A tryptophan, the first of an adjacent pair, sits on a helix at the binding site of this target, a DUF3263 domain-containing protein. The binder is a nanobody, and both chains are numbered sequentially. All structures here are computed, and the effects on binding are computational predictions that no experiment has tested.

Target: MNIAEALELERMWWRLLGAKDEAIRERFGLSPVRYYQQLNAIIETPEALALDAQTVNRLRRIRGLKWS

Starting nanobody: DVQLVESGGGLVQAGGSLRVSCAASGRTSSLVTMGWFRQAPGKEREFVAAIDLSDGETYYADSVKGRFTISRDSAKNTVYLQMNSLKPEDTAVYYCAAIRRGSPLSSNPAAMFNYWGQGTQVTVSS

Computed backbone of the complex, before any changes:
């Protein structure tokens, strides 16, 4: 899954109101389970942090990971 | 261990304004996000607005953007939803909700939001 495209979707999460699973399938060809497995790994990478620190830090806070 | 209590609901004329409040009590230091959902009769619960308690970023559903404002007090234990230019379509029970640190990432709000209030009725008459 492309890191930049995943973070773009996560910036829009609040606006997708129950349609996020369809957007995941359409954009990535992934099941939601597989998407979140990959997303959980992506948000711990320095590459993702460099691309969109605000989004990555928000997702890390939700998961209880240590971040500023 | 966290309780959310909404207040400020009521009856208002279309075009009017109303502010609802949500007070959090208990182990509130574990909260990372607070927000509002609403449910109209016969419809599914829908997202309205949220605020990140760390950086203050706000998020809105497209249907309310520009009309509703979410805010918090300096202690971050209370959030407000200022609702302006109200329409009959805004009639719903408004629920306060919160995400606790350590929640899974999910497309399902019920899986991410750990705490929910009892709701406050907002009725917009034409």
């Amino acid at each position: 899954m492309n890191i930049a495209e995943a973070l773009e979707l996560e910036r829009m999460w609040w606006r997708l109101l129950g349609a996020k699973d369809e957007a995941i399938r359409e954009r990535f060809g992934l099941s939601p389970v597989r998407y979140y497995q990959q997303l959980n790994a992506i948000i711990e990478t320095p590459e993702a942090l460099a691309l969109d620190a605000q989004t990555v830090n928000r997702l890390r806070r939700i998961r209880g990971l240590k971040w500023s | 261990d966290v309780q959310l209590v909404e207040s400020g609901g009521g009856l208002v004329q279309a075009g009017g304004s109303l502010r609802v409040s949500c007070a959090a009590s208990g182990r509130t230091s574990s909260l990372v996000t607070m927000g509002w959902f609403r449910q109209a009769p016969g419809k599914e619960r829908e997202f309205v607005a949220a605020i990140d308690l760390s950086d203050g970023e706000t998020y809105y559903a497209d249907s309310v953007k520009g009309r509703f404002t979410i805010s918090r007090d300096s202690a971050k234990n209370t959030v407000y939803l200022q609702m302006n230019s109200l329409k009959p379509e805004d009639t719903a029970v408004y629920y306060c909700a919160a995400i606790r640190r350590g929640s899974p990432l999910s497309s399902n709000p019920a899986a991410m939001f750990n705490y929910w209030g009892q709701g406050t009725q907002v009725t917009v008459s034409s």

What happens with T33I and D55I, when the binder's T33 in CDR1 has no stable contact and its D55 in CDR2 forms a salt bridge with target R61?

The pair is expected to help and is carried forward. I33 rests against target W13 and R58, I55 meets target Q54, and binder S54 gains a hydrogen bond to R61. Added nonpolar contact may outweigh the lost salt bridge, though neither substitution is tested alone.

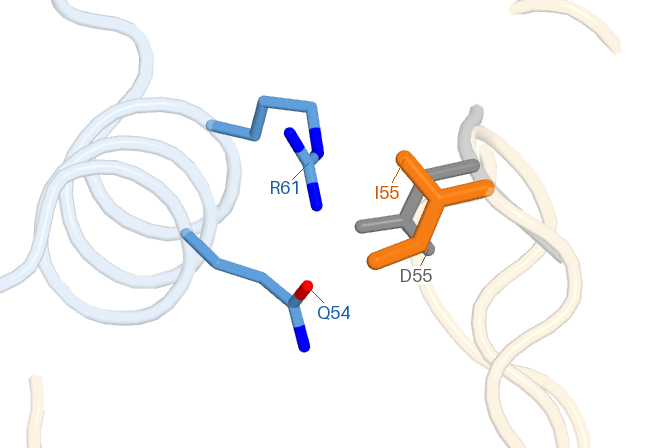
D55I beside target Q54 and R61, with the old side chain gray, the new one orange and target residues blue. These views use one predicted model apiece and draw its polar contacts as dashes; the description keeps to bonds found in a majority of the models.

Binder V32 in CDR1 touches target R61 and I62, while F113 in CDR3 touches target W13. How do V32I and F113N fare?

They are expected to hurt badly and are dropped. The model finds no reliable placement for this variant; losing an aromatic partner for W13 is one possible cause.

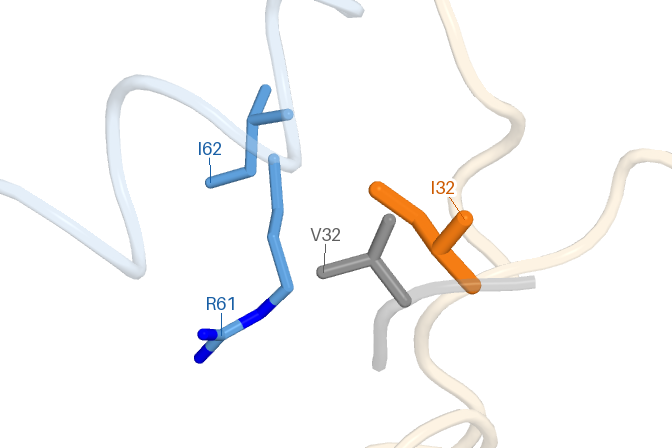
V32I beside target R61 and I62.

In CDR3, S103 makes a backbone hydrogen bond with target I62, and N108 has no lasting partner. What do S103Q and N108D do?

This variant is expected to help and becomes the best design so far. Q103 keeps the backbone bond, while D108 hydrogen-bonds to the backbone of target G18, A19 and K20. A carboxylate suits the exposed amide groups where a helix begins, which may offset the nearby negative charge of target D21. Binder P109 also gains contact with target W13 and K20.

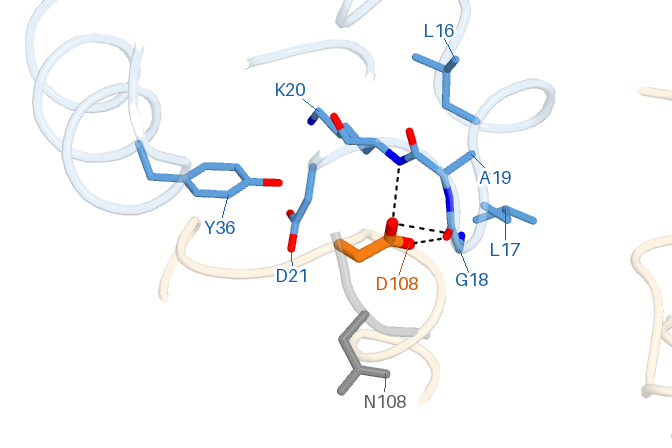
N108D beside target L16 through D21 and Y36.

What about L105Q with S107M in CDR3? L105 nestles against target L59, I62 and R63, and backbone hydrogen bonds link L105 to target N40 and S107 to target Y36.

These substitutions are expected to hurt greatly and are discarded. No dependable complex emerges, but a polar amide plausibly suits the leucine's largely nonpolar surroundings poorly.

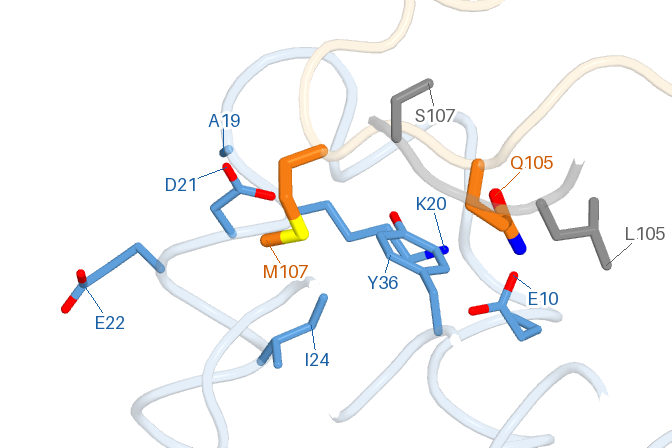
L105Q and S107M laid onto the earlier design's pose, near target K20, D21 and Y36.

Binder D108 holds the target backbone from G18 to K20, and binder F113 leans on target W13. What follows from D108E and F113P?

Together they are expected to hurt severely, so neither stays. The binding geometry is uncertain. Glutamate may overreach the backbone site, and proline both removes an aromatic ring and constrains the loop.

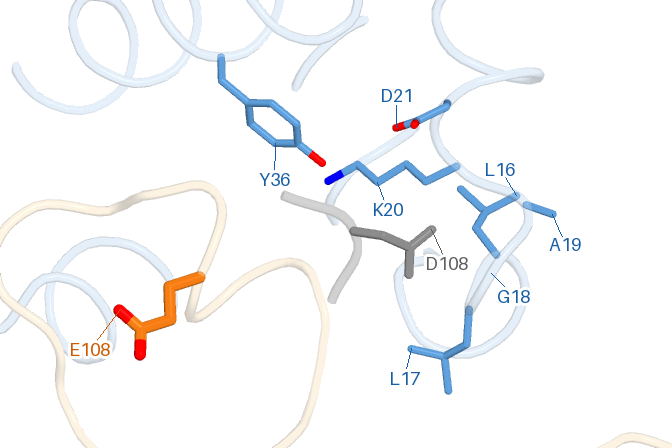
D108E laid onto the earlier design's pose, near target G18, A19 and K20.

How do G102D and L105I affect CDR3, where G102 pairs with the backbone of target I62 and L105 contacts target L59, I62 and R63?

The variant is expected to hurt a great deal and is set aside. It cannot be placed with confidence. Replacing flexible glycine, or moving the branch of residue 105 closer to the backbone, might distort the loop.

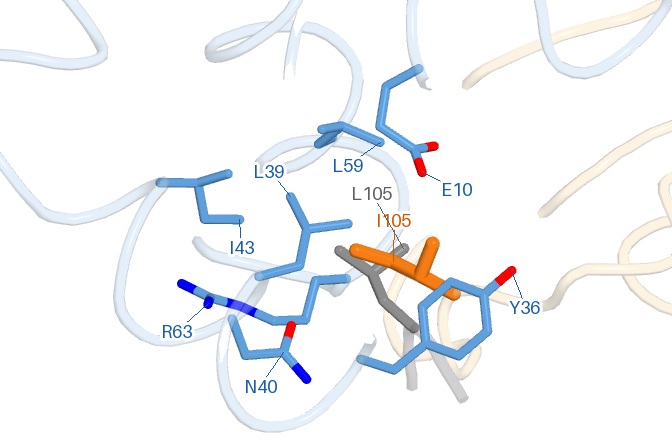
L105I among target Y36, L39, N40, I43, L59 and R63.

Y59 in CDR2 lies against target W13 and W14, and binder F113 also meets W13. What comes of Y59F with F113I?

This combination is expected to hurt substantially and is not kept. F59 touches target W14 and R58, but I113 has no stable contact, and binder I33 also leaves W13. Poorer coverage of that tryptophan is a likely contributor.

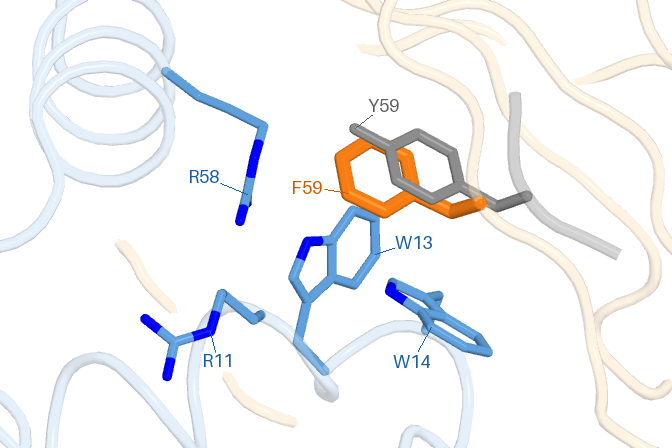
Y59F beside target R11, W13, W14 and R58.

What if D108S and A110P replace the CDR3 aspartate bonded to the target's G18 to K20 backbone and the alanine touching target L17?

The pair is expected to hurt heavily and is rejected. S108 contacts target K20 without those hydrogen bonds, and P110 only grazes L17. Serine probably cannot reproduce the carboxylate's hold on the backbone.

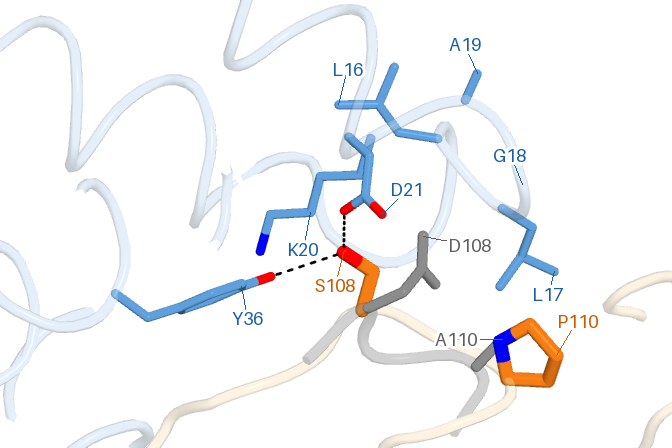
D108S and A110P near target L17, G18, A19 and K20.

Next to that same backbone-bonded D108, binder P109 touches target W13, L17 and K20. How does the design respond to D108H and P109L?

They are expected to hurt sharply, and both old residues remain. H108 finds no consistent partner, L109 meets target W13 and W14, and framework residues F37 and F47 lose target L17. The bulkier pair seems to fit this turn of the target poorly.

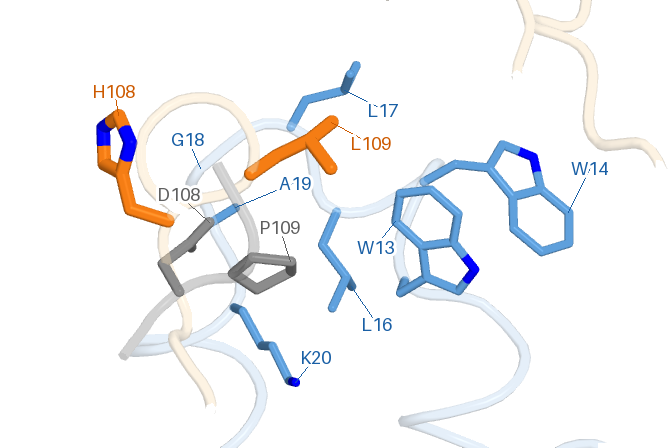
D108H and P109L near target W13, W14, L17 and K20.

Binder S54 hydrogen-bonds to target R61, and binder G102 to the backbone of target I62. What is the effect of S54N and G102R?

Expected to hurt badly, this variant is dropped. N54 loses R61, while R102 preserves the backbone bond. Binder S107 and D108 also lose their bonds to target Y36 and G18, respectively, suggesting a disturbance beyond the substituted positions.

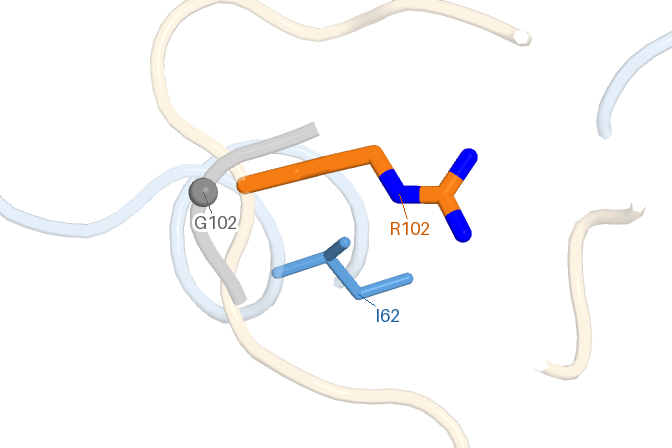
G102R beside target I62, with the old binder laid onto the new pose.

What do Y59D and I99V bring, given that binder Y59 contacts target W13 and W14, and I99 in CDR3 contacts target I62?

They are expected to hurt and are not retained. V99 still touches I62. D59 keeps W13 and forms a salt bridge with target R15, but leaves W14 as the binder shifts position. The new charge pair apparently does not repay the lost aromatic surface.

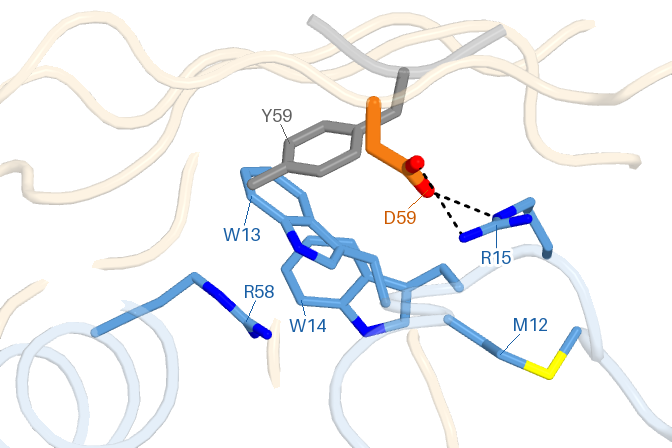
Y59D beside target W13, W14, R15 and R58.

How about S54T with Y59F, where binder S54 bonds to target R61 and binder Y59 lies on the tryptophan pair?

These modest changes are expected to hurt, leaving the best design so far unchanged. Both new residues keep the old partners, so local contacts do not explain the result. Farther away, binder L105 and D108 lose hydrogen bonds to target N40 and G18, which may matter.

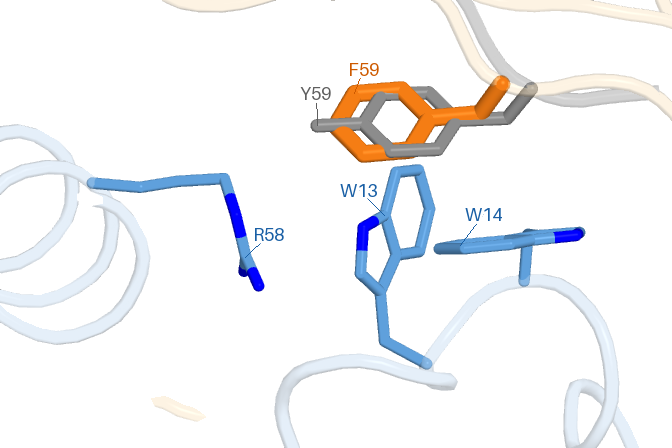
Y59F beside target W13, W14 and R58.

D52 in CDR2 forms a salt bridge with target R61, whereas R100 in CDR3 merely brushes target I62. Where do D52Y and R100Y lead?

The two tyrosines are expected to hurt greatly and are discarded. No trustworthy arrangement results, possibly because R61 loses its charge partner or because the rings lack room.

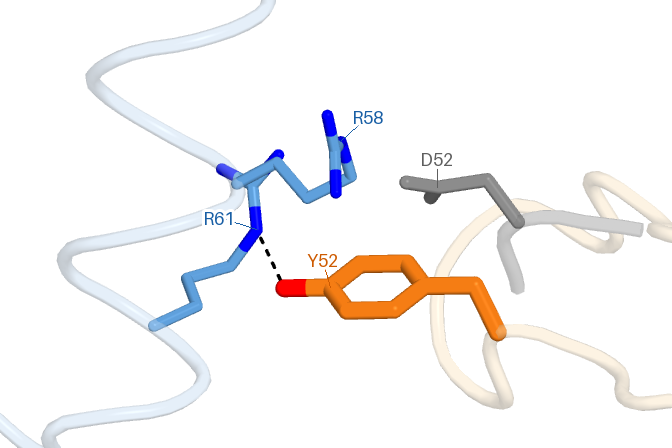
D52Y beside target R58 and R61.

What happens with R101V and F113D, when binder R101 only skims target R61, I62, G64 and K66, and binder F113 rests on target W13?

This variant is expected to hurt severely and goes no further. Its contacts cannot be read reliably, though a carboxylate is probably a poor replacement for a phenyl ring against tryptophan.

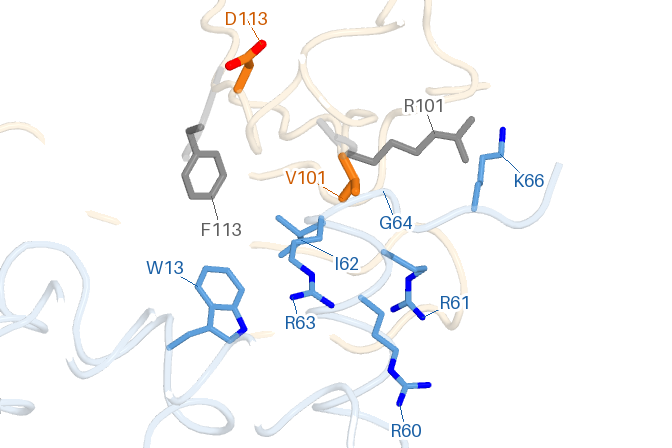
R101V and F113D laid onto the earlier design's pose, near target W13, R61, I62 and G64.

How do V32M and F113S fare in place of the binder valine against target R61 and I62 and the phenylalanine against target W13?

They are expected to hurt a great deal, and neither is kept. The model settles on no convincing complex. Every variant lacking F113 fares much worse, which suggests that its ring matters, although each also carries another substitution.

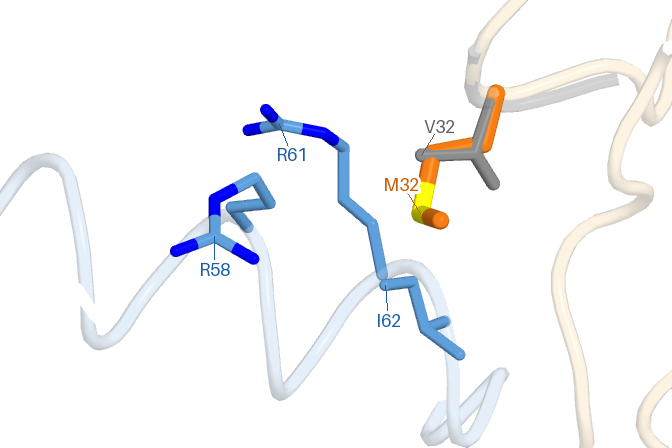
V32M laid onto the earlier design's pose, near target R58, R61 and I62.

Binder Y59 contacts target W13 and W14, while M112 in CDR3 scarcely reaches target I62. What do Y59W and M112R do?

This pair is expected to help and is carried forward. W59 spans target W13, W14 and R58, and binder A50 gains contact with W13. R112 sits near the like charge of target K20, so the broader ring is the likelier source of the gain, although no variant separates the two.

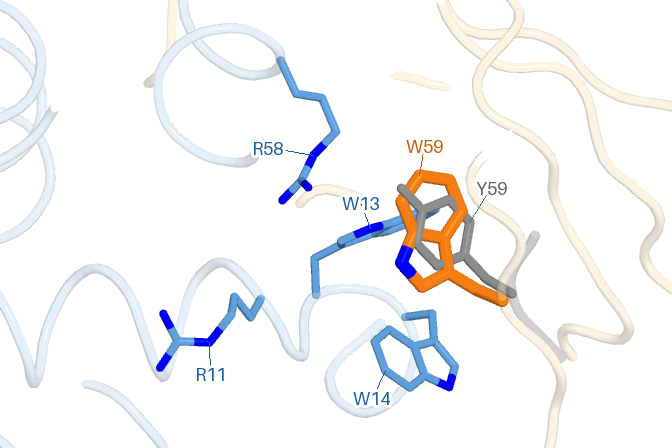
Y59W beside target R11, W13, W14 and R58.

The overall best design combines T33I, D55I, Y59W, S103Q, N108D and M112R, which together are expected to help greatly relative to the start.

Final nanobody: DVQLVESGGGLVQAGGSLRVSCAASGRTSSLVIMGWFRQAPGKEREFVAAIDLSIGETWYADSVKGRFTISRDSAKNTVYLQMNSLKPEDTAVYYCAAIRRGQPLSSDPAARFNYWGQGTQVTVSS

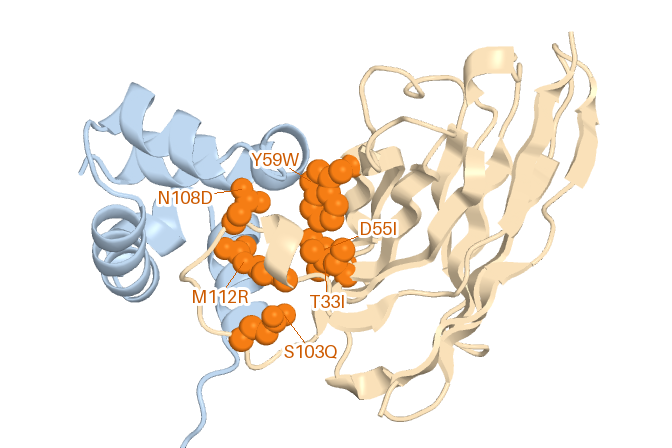
The final complex, with the target pale blue, the binder pale orange and side chains that differ from the start as orange spheres.

The predictions favor a binder that covers target W13 and W14 with aromatic and nonpolar side chains: tryptophan at 59, phenylalanine at 47 and 113, isoleucine at 33 and proline at 109. They favor aspartate at binder 108 for the target backbone from G18 to K20, and binder D52 and S54 as polar partners for target R61. Around target I62, they favor binder V32, I99 and L105, with backbone hydrogen bonds from G102 and Q103.

Because substitutions come in pairs, the cautions are inferences: avoid removing the ring at binder 113, trading the ring at 59 for a charge, or replacing D108, G102 or L105. Even close chemical relatives, such as glutamate at 108, isoleucine at 105 and phenylalanine at 59, appear only in variants predicted to bind less well.